Student: The target is the peptidase C-terminal archaeal/bacterial domain-containing protein from a Myxococcales bacterium.

Target sequence: MKLITRLLASPLLALLAALPGCTSSTRADSKTSANVEPAPAKSSRTEPIWLRCTEGFKPTGLLDNDIKRLARACAESLNMGPITPVHKATQSEKQPADVYTFYVPRAGDCFRVVSIGDSHIEDLDLLLRTPEGEVVAGDLTHDKFPVLPPYGPLCIDEPGMYFLEVSVFSGSGHYAVQVWGGEPAGPVPVPR

Starting minibinder: MKRYEMYYYDEETKRFEKVAKGTIPLPAEDLPLEERLKILADFVEKLIEQLGVNDGIVFVRFR

Folding the sequences together gives this model.
Amino acid sequence: MKLITRLLASPLLALLAALPGCTSSTRADSKTSANVEPAPAKSSRTEPIWLRCTEGFKPTGLLDNDIKRLARACAESLNMGPITPVHKATQSEKQPADVYTFYVPRAGDCFRVVSIGDSHIEDLDLLLRTPEGEVVAGDLTHDKFPVLPPYGPLCIDEPGMYFLEVSVFSGSGHYAVQVWGGEPAGPVPVPR
Amino acid sequence: MKRYEMYYYDEETKRFEKVAKGTIPLPAEDLPLEERLKILADFVEKLIEQLGVNDGIVFVRFR
């Protein structure tokens, strides 16, 4: 017999002050204090849409339409703009990665890469490197539509040259890739 | 030989523009990856300086 142990939140100290609507008697004879404005009971905190932007995404195999839909969900929703056209190429498991370079002139510029493989590609890989070869972002999922970084835009700390590598881990076919960015948008990625 | 296309992103118009195209010889395939990347980076840096586009985001595709 195996029980799944759930961590229950310990004591909740959330004291919600009741709003005294129209209940109390029509008298306020003691004005020792007005009701304290209750703290916001419901945070306006919503999960950022870019955190789940690929959830439920269904590729059709039409690369131009698919990448546009993916970019709308994962980049345009963050008020980003395309900084490249859609680039299409072929790739296979046995080919070296396709290499794309870009120059970032100033710290604080932010990017997100969207990509999609056709029905013959099972797993696209994306890697972003510095000129020294250091990986600054990568795709860790087994997707044909990776978004780099998966957790939000990457904002560059060090101006200079960067390399985007596109490869196929599984499959062989056509892919599309596009880089989005320009203006800073939304929260920065959470540190590890 | 590889063909290249260079794009410049104009922050004011929020549009990209192709600003160069041409061909370069491939780095030798028996070179380490890091050395091949530096050859491409040096080439792109020279183009950026020659075109005077070092104030914007530049993207280069090699095909």

Tutor: Every structure and binding effect here is predicted by computer, not measured.

Student: In the binder, first-strand Y7 rests on target P85 and H87, and helix residue L33 grazes target R129 and E165. Is Y7W/L33P a predicted improvement or a regression?

Tutor: A large improvement, so it becomes the parent. W7 keeps only P85, and P33 has no lasting target contact. In the binder's third strand, I57 gains target F102 and F62 gains target T101. That strand may sit better, but neither substitution can be credited alone.

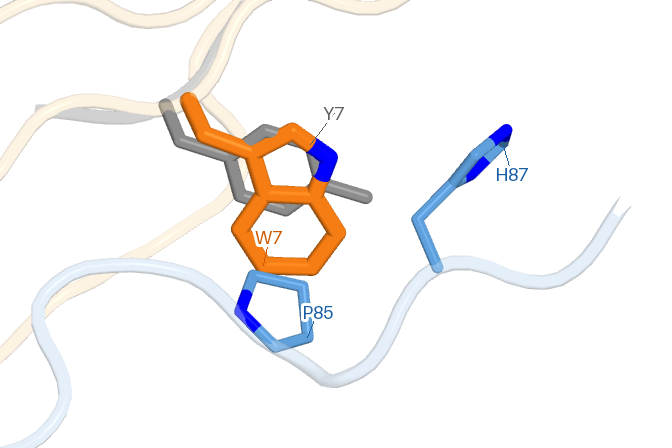
Y7W beside target P85 and H87, with the old side chain gray, the new one orange and target residues blue. Throughout, dashed lines are the polar contacts of just the one model drawn; some don't hold up in repeat predictions, and the text doesn't count them.

Student: The binder's helix packs L40 against target F163. Does L40A strengthen predicted binding?

Tutor: No, it gets weaker. Alanine only brushes target T101, and binder F62 loses its contact there. The shorter side chain probably leaves hydrophobic space unfilled.

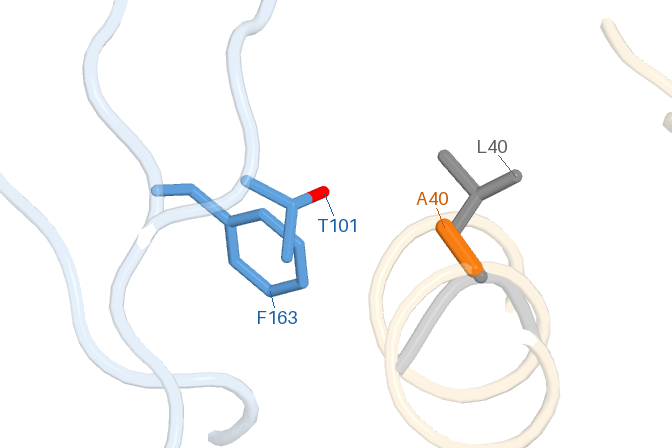
L40A with target T101 and F163.

Student: Binder F62 lies against target T101. Does F62D improve modelled binding?

Tutor: No, it makes it much worse, and no reliable bound arrangement emerges. A charged carboxylate is likely a poor replacement for a ring covering the target's strand.

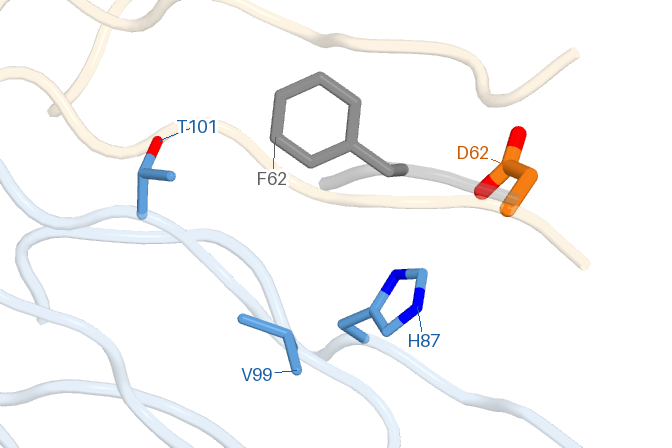
F62D near target H87, V99 and T101.

Student: A41, in the binder's helix, touches target M161 and F163. Is A41K predicted to bind more strongly than the parent, or more weakly?

Tutor: Neither; it is about equivalent, so the parent stays. K41 touches target P131 and M161, while binder E45 loses M161. The gains and losses may cancel.

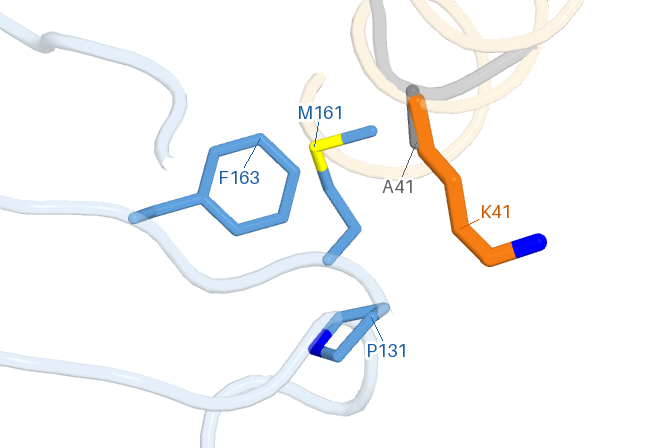
A41K with target P131, M161 and F163.

Student: Binder loop residue D55 makes a backbone hydrogen bond to target R106. Tell me if D55V compromises predicted binding.

Tutor: Yes, severely, and the binder has no dependable placement. Valine also has a backbone, so that bond alone doesn't explain it. Aspartate may favor the loop's shape, or suit the nearby positive arginine.

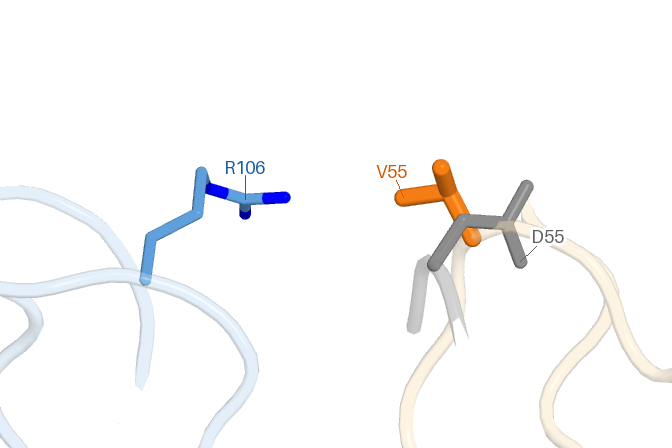
D55V beside target R106.

Student: R61, in the binder's third strand, leans on target H87 and Y100. Is R61S a computed improvement or a regression?

Tutor: A large improvement, and it is carried forward. Serine touches the same two residues, so the contacts don't explain the gain. A small polar group may fit more easily beside those rings.

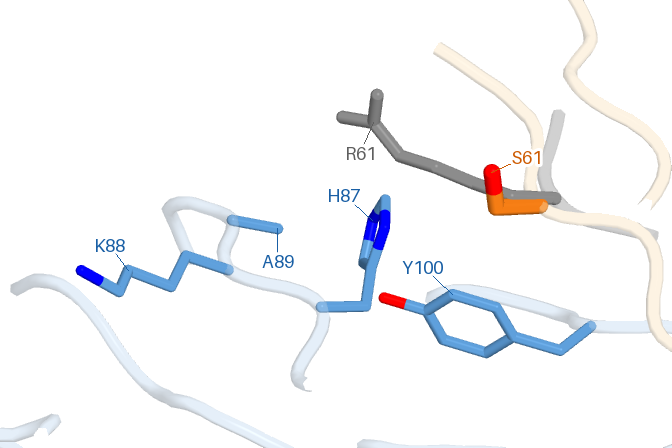
R61S with target H87, K88, A89 and Y100.

Student: With S61 now against target H87 and Y100, does S61I strengthen predicted binding?

Tutor: No, it weakens it greatly. Isoleucine keeps both contacts, and binder F59 even adds target F102. Since serine beats both arginine and isoleucine, I infer that bulk is unwelcome here.

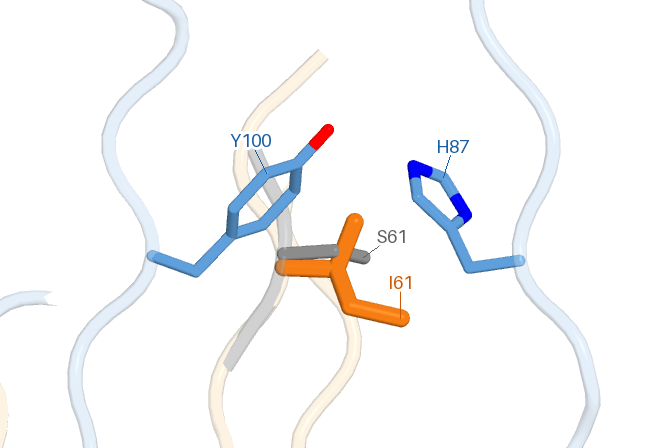
S61I with target H87 and Y100.

Student: In the parent's helix, L40 touches target F163, and A41 touches target P131, M161 and F163. Does L40F/A41V improve modelled binding?

Tutor: No, it makes it much worse. F40 finds no stable partner, V41 keeps only F163, and binder F62 loses target T101. The added bulk may disturb how the helix sits, though the blame can't be divided.

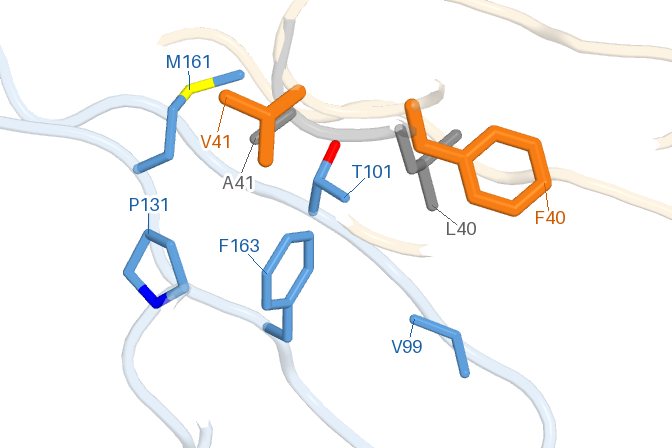
L40F/A41V with target V99, T101, P131, M161 and F163.

Student: E34, early in the binder's helix, sits against target E132. Is E34R expected to be a stronger binder or a weaker one?

Tutor: A stronger one, and the new parent. R34 hydrogen-bonds to the backbones of target S33 and E132, and its own backbone bonds with that of target A34. Binder P32 and P33 gain target A34 and V36 respectively, although binder A41 loses target M161. Arginine probably helps by removing a repulsion between glutamates and bridging two target loops.

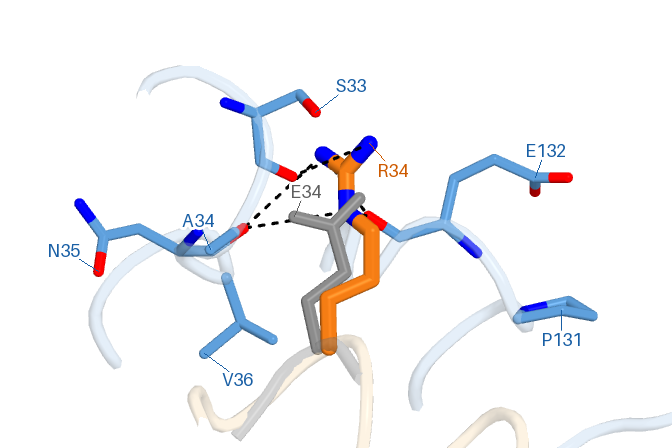
E34R with target S33, A34, V36 and E132.

Student: The binder's helix also rests L37 on target F163. Tell me if L37I compromises predicted binding.

Tutor: Yes, badly. I37 still touches F163, but binder P32 and P33 lose their target contacts, and R34 loses its backbone pairing. Branching close to the backbone may nudge this end of the helix out of position.

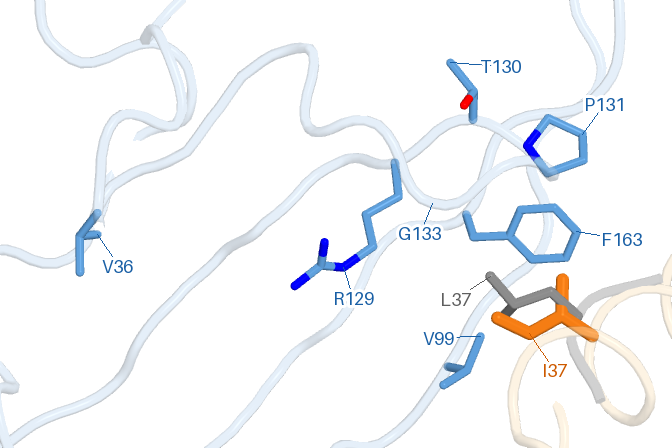
L37I with target V36, R129, P131 and F163.

Student: Binder V60 pairs backbone to backbone with target T101. Is V60I a predicted improvement or a regression?

Tutor: A regression. The pairing survives, and both I60 and binder L40 now pack against T101. Extra contact needn't help; the added carbon may crowd a snug spot.

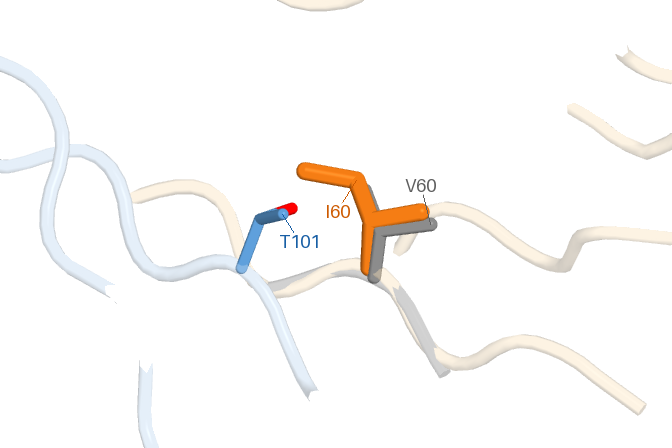
V60I beside target T101.

Student: Binder loop residue N54 skims target Y103 and P105, while third-strand F59 packs against target T84, Y100 and V179. Does N54E/F59L strengthen modelled binding?

Tutor: No, it gets weaker. E54 gains a backbone hydrogen bond to Y103, and L59 trades V179 for target F102. Binder P32 and R34 lose their packing and backbone pairing, respectively, with target A34. Leucine may fill the site less well, but either substitution could be responsible.

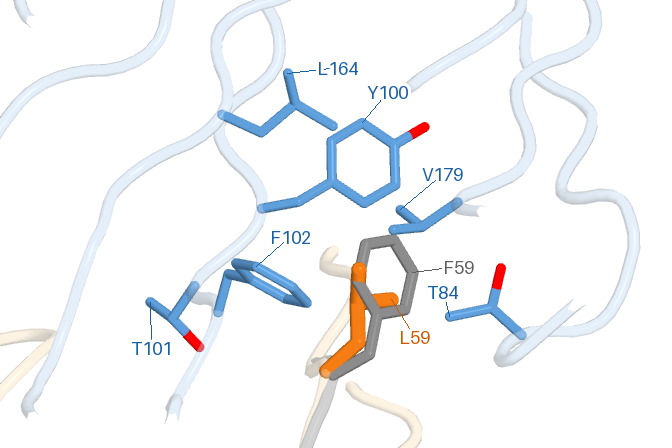
F59L with target T84, Y100, F102 and V179.

Student: Starting again from F59 against target T84, Y100 and V179, does F59E improve predicted binding?

Tutor: No, it makes it much worse. E59 hydrogen-bonds to target H87 and touches T84 and F102, but the binder shifts. Despite new contacts, including a salt bridge from binder K2 to target D98, it loses its hold on target A34 and V36. This largely nonpolar site probably prefers an aromatic ring to a charge.

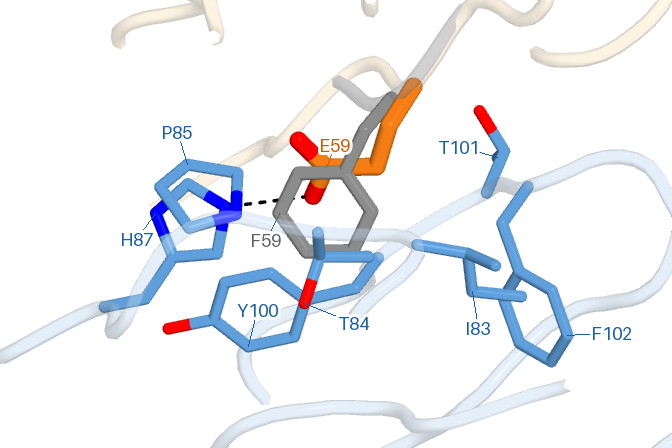
F59E with target T84, H87, Y100 and F102.

Student: V44, in the binder's helix, contacts target T101 and M161. Is V44K predicted to be a stronger binder or a weaker one?

Tutor: A far weaker one, with no trustworthy bound structure. Unlike position 41, this spot may give lysine's charge no route to water.

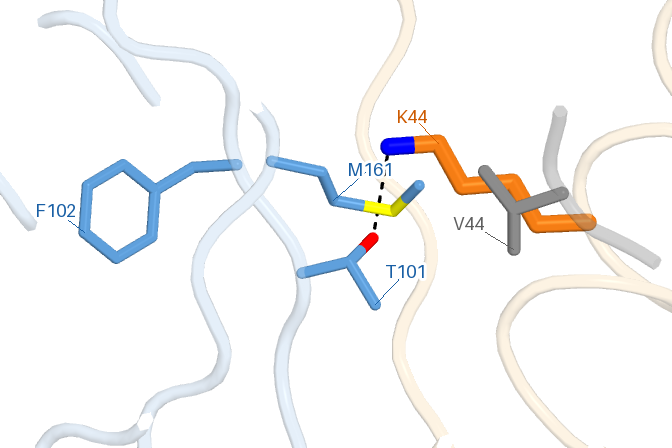
V44K with target T101, F102 and M161.

Student: F16, in the binder's second strand, covers target P82, I83, T84 and P85. Tell me if F16P compromises computed binding.

Tutor: No, it stays about the same, and the parent is kept. Proline loses only P82, so its small nonpolar ring may be enough here.

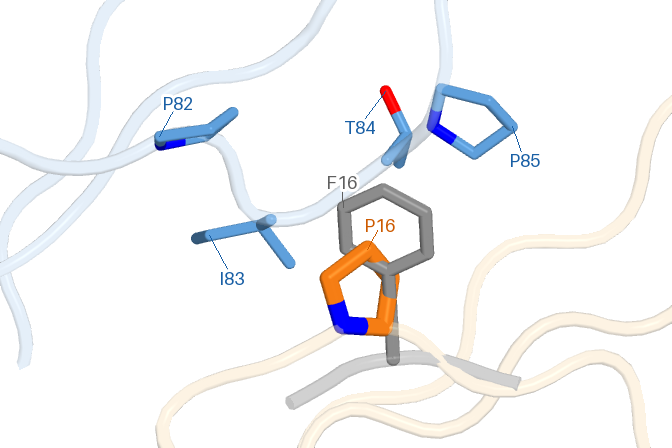
F16P with target P82, I83, T84 and P85.

Student: In the current parent, L40 only lightly touches target V99, T101 and F163. Is L40A now a predicted improvement or a regression?

Tutor: A regression again. A40 has no persistent target contact, and although binder L37 gains target V99, the contacts with target A34 and V36 disappear. Leucine may support the helix's position even when it hardly touches the target.

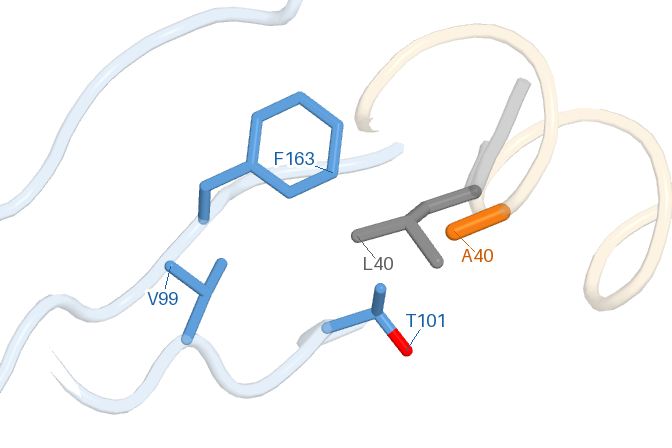
L40A with target V99, T101 and F163.

Student: Y9, in the binder's first strand, packs against target I83. Does Y9L strengthen predicted binding?

Tutor: No, it weakens it greatly. L9 keeps I83, but the binder moves. Its L37 gains target R129 and its F62 pairs backbones with target V99, while its P32 and P33 lose their contacts. Tyrosine's broad ring may help set the binder's orientation.

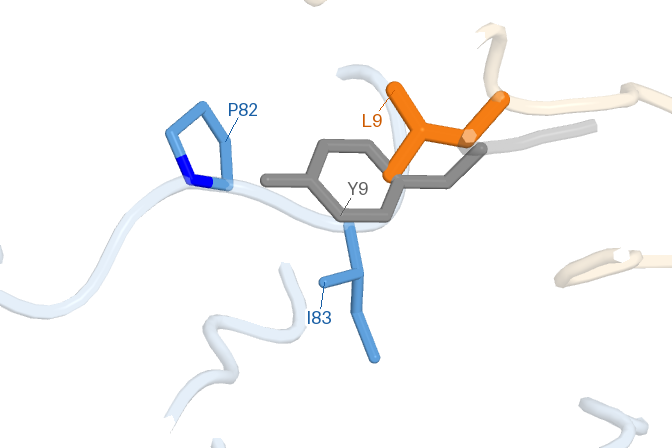
Y9L with target P82 and I83.

Student: Which design comes out best overall?

Tutor: The one carrying Y7W/L33P/E34R/R61S, which is predicted to bind far better than the starting design.

Final sequence: MKRYEMWYYDEETKRFEKVAKGTIPLPAEDLPPRERLKILADFVEKLIEQLGVNDGIVFVSFR

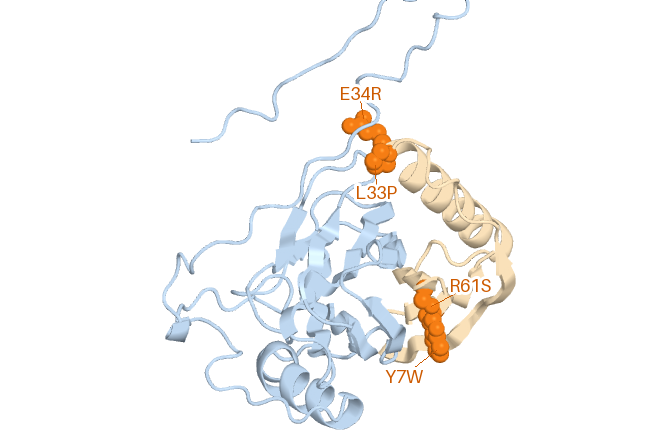
The final complex, with the target pale blue, the binder pale orange and side chains that differ from the start as orange spheres.

Student: What does this target want from a binder?

Tutor: The predictions favor a binder strand whose V58 and V60 pair backbones with target Y103 and T101. Around that pairing, they favor nonpolar I57, aromatic F59 and F62, valine over isoleucine at 60, and a small serine at 61. Aspartate at 55 suits the preceding loop, and tyrosine at 9 suits target I83.

Along the binder's helix, they favor leucines at 37 and 40 and valine at 44, facing the patch around target T101, M161 and F163. Arginine at 34 suits target E132 and the loop around target S33. W7 and P33 are supported only as a pair, while position 16 tolerates proline and 41 tolerates lysine.

The predictions argue against charges at 44, 59 and 62, bulk at 61, valine at 55, isoleucine at 37 and alanine at 40. Keeping or adding a contact is not enough when the substitution unsettles the rest of the interface.